# Side-chain swaps in a nanobody against a Sel1 repeat protein

The target is a Sel1 repeat protein from Spirochaetota.

Target sequence: MIKKGNDKKRTVDSKTRVQLIRKGNEFFTEGNIPAAEKIFLTTDYKDGLVRLGDYYMGKSDIEKACDMYFKSENSSKIEEFCKYSAKVIQKWLKDDDDDAVVDKIIITK

Starting nanobody, numbered sequentially rather than by an antibody scheme: QVQLVESGGGSVQAGGSLRLSCAASGRTDKKYLYAWFRQAPGKERENVAVILTRSPSPYYAESVKGRFTISRDNAKNTVYLQMNSLKPEDTAVYYCAAIPLSSLGSRSSSNYFYWGQGTQVTVSS

Computed backbone of the complex, before any changes:
């Protein structure tokens, strides 16, 4: 899907888009994540956005990971993100201390 | 801070349907995950479904997949759980939760979730 707004001089030259994606993949492999991210967002390269989501998950940058998965429109990855979140929450519930009060009423901070 | 209030619980015969609501108030402009959890007597609280406020691709526990639907009305700040084809095994107290996305990335005890008070669902055979 093409995003609206100022990014709509869509790159009608598919050869140019392919070259940009190749460069974005190179940046990603080299660890230049900001450059890769700019390219993958500009080209709407869904597979690249999924890879960025996976990268940010590995860095525990959950908000960025979520943003990348959402923009990828990859339903399976978004569902997996929600499943991961459920597992994290359940693990933390199991890790609650011996204070039984915590089990029933939850808001800490 | 976010306050959550569940409603819609009750008693129903097996095969029936119920719709739970979770009204959120307070700081609802942050990025949250919303979830339904449930706890049956003698069991640990378990996840039922999770929905991201910005995405329509929810997760469901295997035991409810195909029968339950989680949804969100952003205009009303309300999360729903439509429960169809209810079974006696679905009997539990159902809890709504709001989890800030930033809380999932930390391993410290400063992480916090907001929970509702729970609503009882009883499914008789």

All structures, gains, losses and ties described here are computed rather than measured.

## S57T + S103R

With S57T + S103R, predicted binding is weaker than for the starting nanobody, which remains the working design. In CDR2, Thr57 keeps serine's packing against target Ser75 and Ile78 and adds a hydrogen bond to Ser75, but binder Tyr59 leaves target Glu79. CDR3 position 103 only grazes target Trp92 with either side chain. Neither swap can be blamed alone.

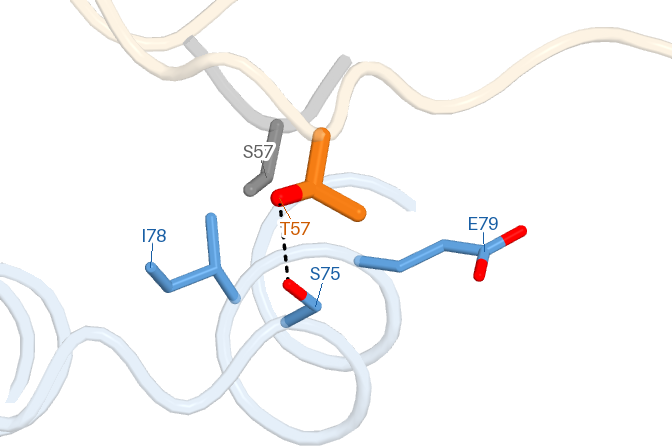
S57T beside target Ser75, Ile78 and Glu79, with the old side chain gray, the new one orange and target residues blue. Only one of the repeated predictions is pictured each time, with dashes for its possible hydrogen bonds; the description keeps to bonds found in a majority of the models.

## V50I + S55L + S110T + N111S

The modelled interface deteriorates with V50I + S55L + S110T + N111S. In CDR2, Leu55 reaches target Ile78 as well as Phe70, while Ile50 keeps target Ala86 but loses Cys82. The pose shifts, and framework Asn47 loses target Ala86 and Gln90, the latter now hydrogen-bonding to binder Tyr59. Positions 110 and 111 make no stable contact, so added CDR2 bulk may be responsible.

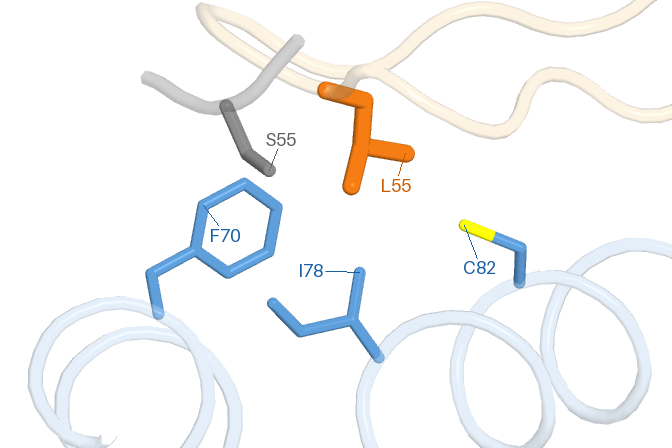
S55L with target Phe70, Ile78 and Cys82.

## L52E + R54M + I99L + N111S

L52E + R54M + I99L + N111S is predicted to be strongly deleterious, and no reliable complex emerges. In the working design, Leu52 rests against target Cys66, Arg54 forms a salt bridge with target Asp67, and Ile99 meets target Ile89. Removing a positive charge while adding a negative one near Asp67 is a plausible cause.

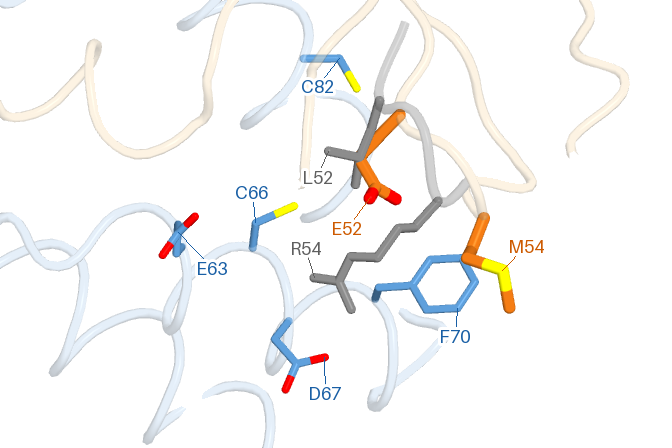
L52E + R54M near target Cys66, Asp67 and Phe70.

## S57D + P58S + S103T + Y114H

Predicted binding is reduced by S57D + P58S + S103T + Y114H. Asp57 gives up serine's packing against target Ser75 and Ile78, perhaps because a carboxylate suits this partly nonpolar spot poorly. Binder Asn47 and Val50 also lose contacts. Thr103 gains packing with target Trp92, while positions 58 and 114 have no lasting partner.

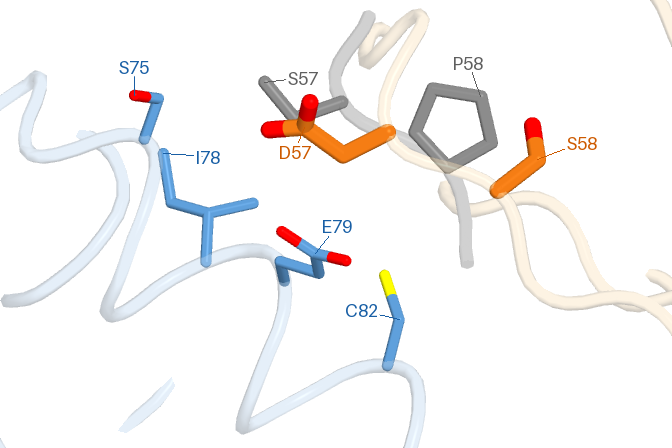
S57D + P58S with target Ser75, Ile78, Glu79 and Cys82.

## P58A + N111Q

P58A + N111Q is predicted to be neutral and is not kept. Both binder positions are peripheral: 58 skims target Glu79 as proline or alanine, and 111 has no consistent contact. Target Phe70 exchanges binder Arg54 for Thr53 as a packing partner.

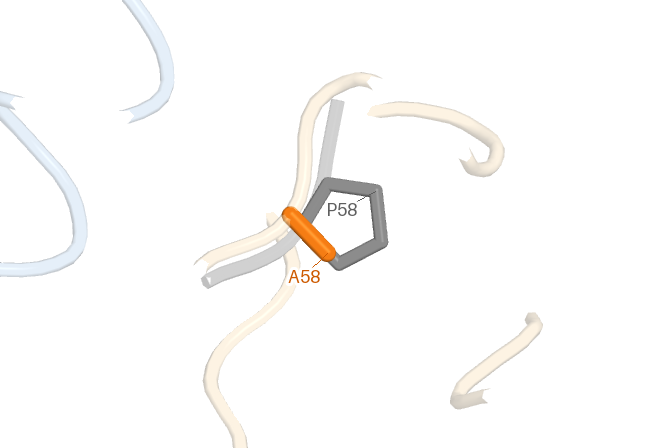
P58A, with no target residue near enough to draw.

## S57D + S110G

For S57D + S110G, predicted binding is weaker. Asp57 hydrogen-bonds to target Ser75 but loses Ile78, and binder Tyr59 separates from target Glu79. Position 110 stays unengaged. Both variants carrying Asp57 fare worse, which suggests that negative charge is unwelcome near Glu79, although neither tests it alone.

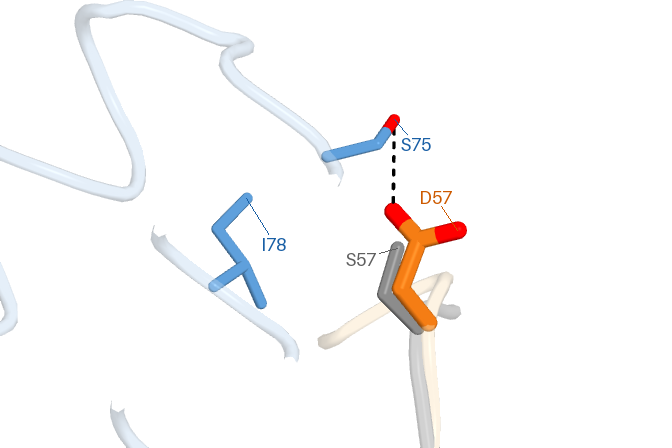
S57D beside target Ser75 and Ile78, with the old binder superimposed on the new pose.

## L52M + S55T + L101Q + L104K

Predicted binding is much weaker with L52M + S55T + L101Q + L104K, and the variant cannot be placed reliably. In the working design, CDR3 Leu101 contacts target Glu63, Cys66 and Phe81, and Leu104 covers target Ile62, Ser85 and Val88. Polar or charged replacements probably suit this largely hydrophobic surface badly, though the milder CDR2 swaps may contribute.

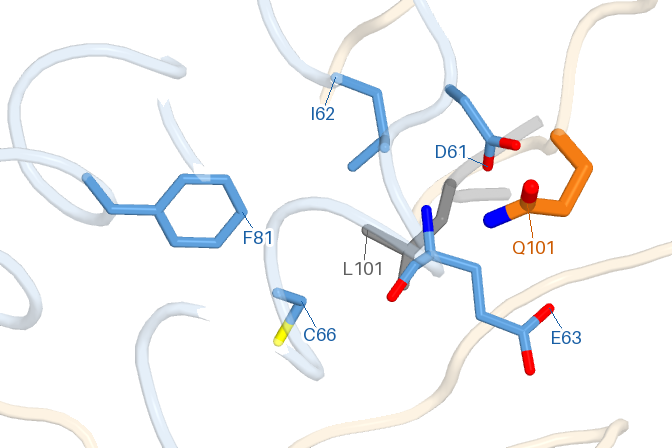
L101Q near target Ile62, Glu63, Cys66 and Phe81.

## L101G + S102G

L101G + S102G is predicted to be highly deleterious, again leaving no dependable pose. Binder Ser102 only brushes target Glu63, so the likelier cost is the loss of leucine's packing against target Glu63, Cys66 and Phe81. Consecutive glycines may also loosen CDR3.

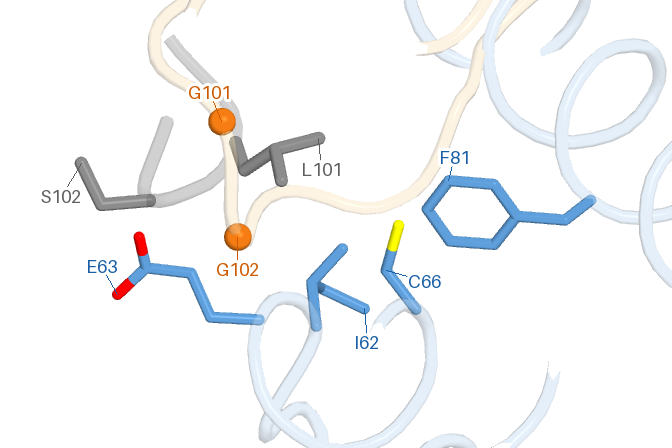
L101G + S102G superimposed on the earlier pose, with target Ile62, Glu63, Cys66 and Phe81.

## L33V + T53N

With L33V + T53N, predicted binding is stronger, and this variant becomes the working design. In CDR1, the shorter Val33 only grazes target Phe81, which leucine packed against, and CDR2 position 53 still lacks a stable contact. Elsewhere, binder Tyr112 gains target Lys104, and binder Trp115 gains target Ile105 and Ile107. These contacts with the target's tail may help; the local ones do not explain the gain.

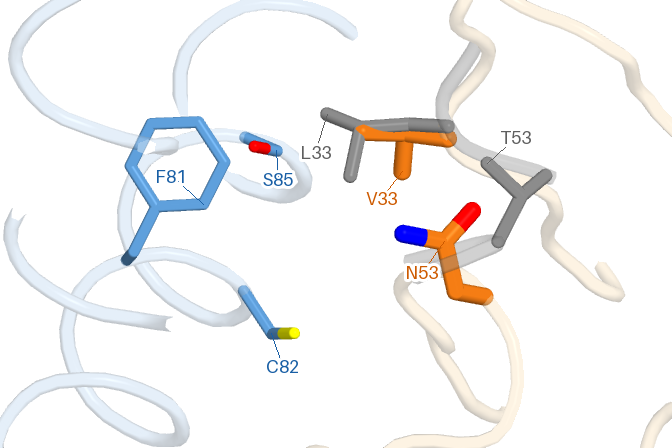
L33V + T53N with target Phe81, Cys82 and Ser85.

## L104M + S109D

L104M + S109D leaves predicted binding essentially unchanged and is not adopted. Binder Met104 retains target Ile62 and Ser85 and trades Val88 for Phe81, suggesting that another flexible hydrophobic residue can serve here. Asp109 has no steady partner. Framework Arg45 gains a salt bridge with target Asp97, while Asn47 loses its hydrogen bond to target Gln90.

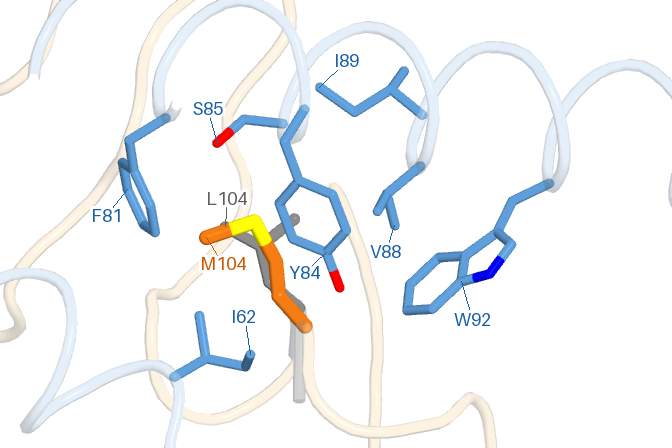
L104M among target Ile62, Phe81, Ser85 and Val88.

## S108G + F113V

The modelled interface improves with S108G + F113V, and both CDR3 swaps are carried forward. Val113 preserves phenylalanine's packing against target Ile89 and Trp92 but drops its backbone hydrogen bonds to the tail. The backbone hydrogen bond at binder position 108 moves from target Lys104 to Trp92. Binder Tyr112 and Trp115 also release the tail, so fitting the helix may matter more than holding it.

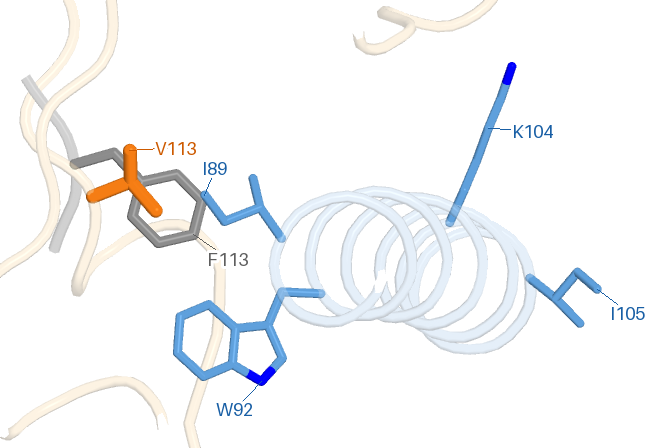
F113V with target Ile89, Trp92, Lys104 and Ile105.

## P58A + I99V + L101I + Y112N

P58A + I99V + L101I + Y112N is predicted to be beneficial and gives the new working design. The smaller Val99 still meets target Ile89 and Trp92. Ile101 keeps target Glu63 and Cys66 but cedes Phe81 to binder Leu104, which leaves target Ile62. Asn112 loses tyrosine's contact with target Trp92, and Ala58 stays peripheral. Repacking of CDR3 may explain the gain, but no swap is isolated.

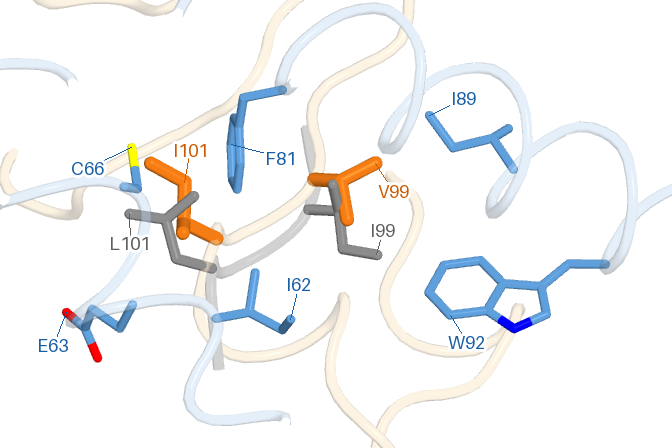
L101I + I99V with target Glu63, Cys66, Phe81, Ile89 and Trp92.

## A58S + V99I + I101L + S110R

Predicted binding is reduced with A58S + V99I + I101L + S110R. Leu101 regains target Phe81, Ile99 has the same partners as valine, and Ser58 remains marginal. Arg110 packs against target Asp96 and replaces serine's hydrogen bond to it with a backbone one. The result fits a preference for Val99 and Ile101, though the bulky arginine could also matter.

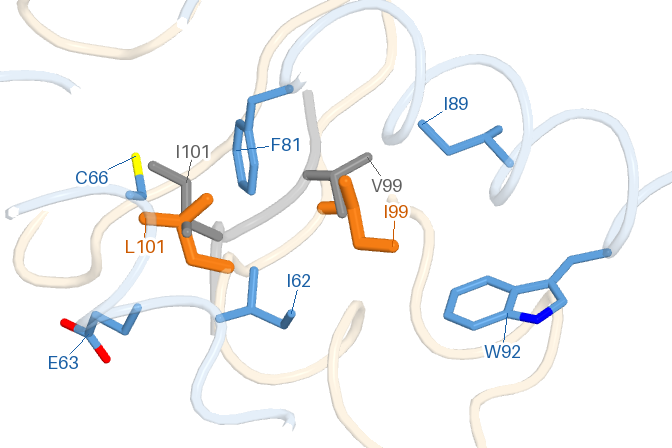
I101L + V99I with target Glu63, Cys66, Phe81, Ile89 and Trp92.

## V99W + G105V

With V99W + G105V, the modelled interface deteriorates. Trp99 keeps target Ile89 and hydrogen-bonds to Ser85 but loses Trp92, which binder Val105 only skims. Binder Val33 loses target Ser85, and binder Leu104 loses target Phe81, suggesting that the large indole displaces its neighbours.

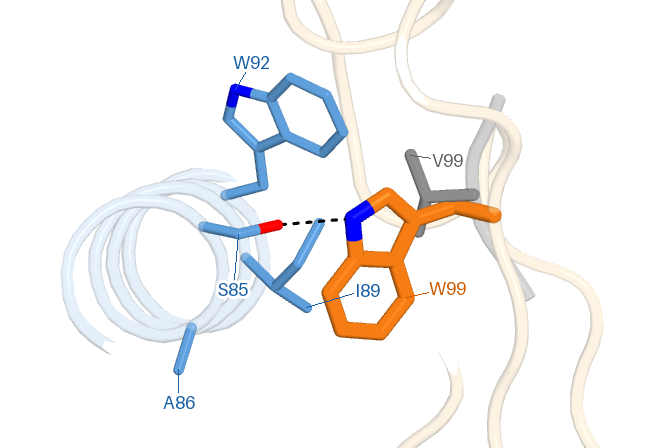
V99W against target Ser85, Ala86, Ile89 and Trp92.

## V33I + R54K + S57G + S110T

V33I + R54K + S57G + S110T is predicted to be neutral, so the working design stands. Ile33 adds target Phe81, and Thr110 keeps the hydrogen bond to target Asp96 while packing against it, Trp92 and Leu93. Gly57 trades packing with target Ser75 and Ile78 for a backbone hydrogen bond to Glu79, and Lys54 loses a marginal contact. Gains and losses may cancel.

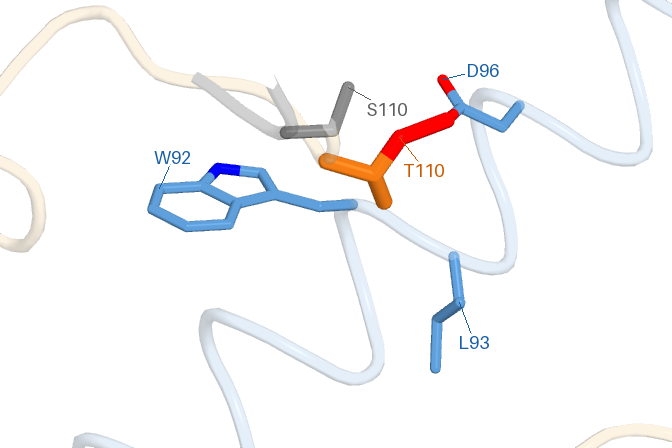
S110T beside target Trp92, Leu93 and Asp96.

## L104P + G108A

Predicted binding is far weaker with L104P + G108A. Binder Leu104 lies against target Phe81, Ser85 and Val88 and makes a backbone hydrogen bond to Tyr84, whereas proline meets only target Asp61 in a shifted pose. Ala108 makes just glancing contacts. Proline's rigid ring and missing amide hydrogen probably distort the loop.

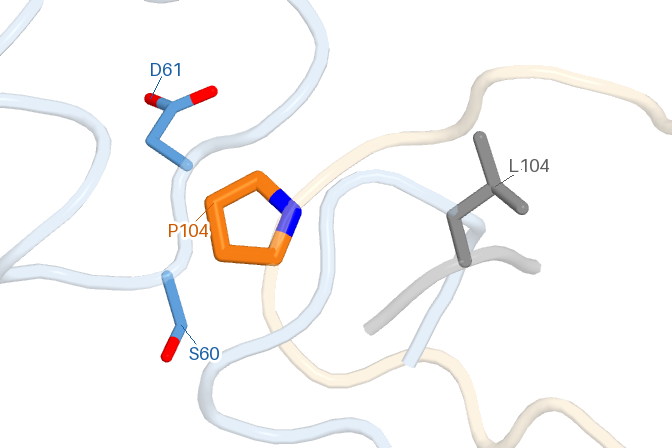
L104P near target Ser60 and Asp61, with the old binder superimposed on the new pose.

## G105R + S110A

Predicted binding is about the same with G105R + S110A, and neither swap is retained. Ala110 exchanges the hydrogen bond to target Asp96 for packing against Trp92, to which binder Arg105 adds a backbone hydrogen bond. The hydroxyl at 110 therefore appears replaceable.

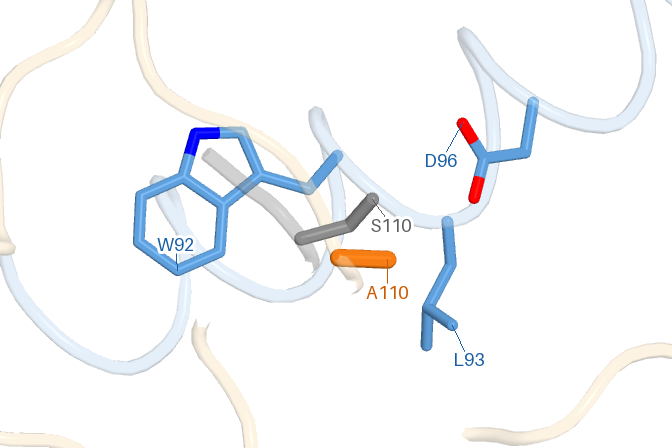
S110A beside target Trp92, Leu93 and Asp96.

## S55A + S57T + S102I + S109D

S55A + S57T + S102I + S109D has a neutral predicted effect and is not carried forward. Ala55 keeps target Phe70 and Ile78, Thr57 adds target Glu79, and Ile102 settles against target Glu63. Asp109 brings a negative charge close to target Asp96, which may offset the extra packing.

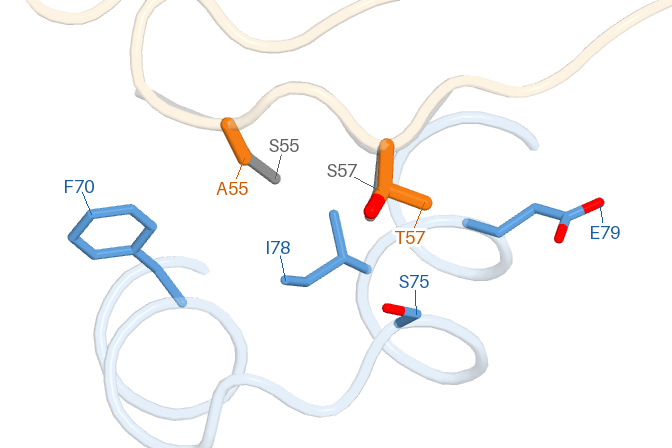
S57T + S55A with target Phe70, Ser75, Ile78 and Glu79.

## The final design and what the target favors

The best design carries L33V + T53N + P58A + I99V + L101I + S108G + Y112N + F113V. Its predicted binding is much stronger than the starting nanobody's, and its interface is modelled with confidence.

Final sequence: QVQLVESGGGSVQAGGSLRLSCAASGRTDKKYVYAWFRQAPGKERENVAVILNRSPSAYYAESVKGRFTISRDNAKNTVYLQMNSLKPEDTAVYYCAAVPISSLGSRGSSNNVYWGQGTQVTVSS

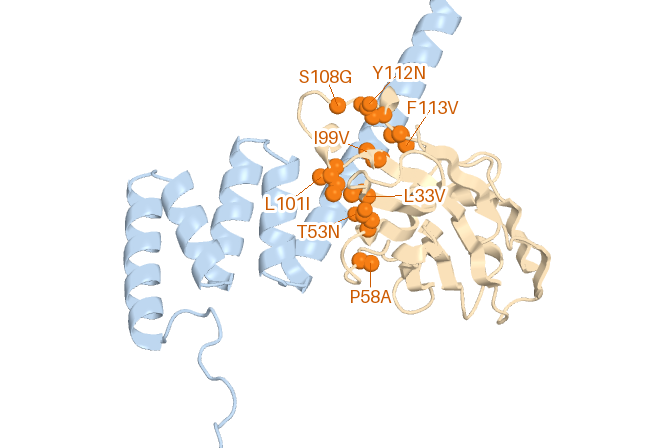
The final complex, with the target pale blue, the binder pale orange and side chains that differ from the start as orange spheres.

The predictions favor medium-sized hydrophobic side chains in CDR3 against the target's helices. Binder Ile101 covers target Glu63 and Cys66, leucine or methionine at binder 104 covers target Phe81 and Ser85, and valines at 99 and 113 suffice around target Trp92. Framework Phe37, Arg45 and Trp115, never swapped, cover the patch formed by target Ile89 and Leu93. In CDR2, Val50, Leu52 and Tyr59 pack across target Cys66, Cys82 and Ala86, with small uncharged residues at 55 and 57 beside target Ile78.

The predictions disfavor variants with glycine or glutamine at binder 101, lysine or proline at 104, acidic residues at 52 or 57, or tryptophan at 99. Extra hydrogen bonds do not reliably help, and contacts with the target's tail appear dispensable. Because every variant combines swaps, these preferences at single positions remain inferences.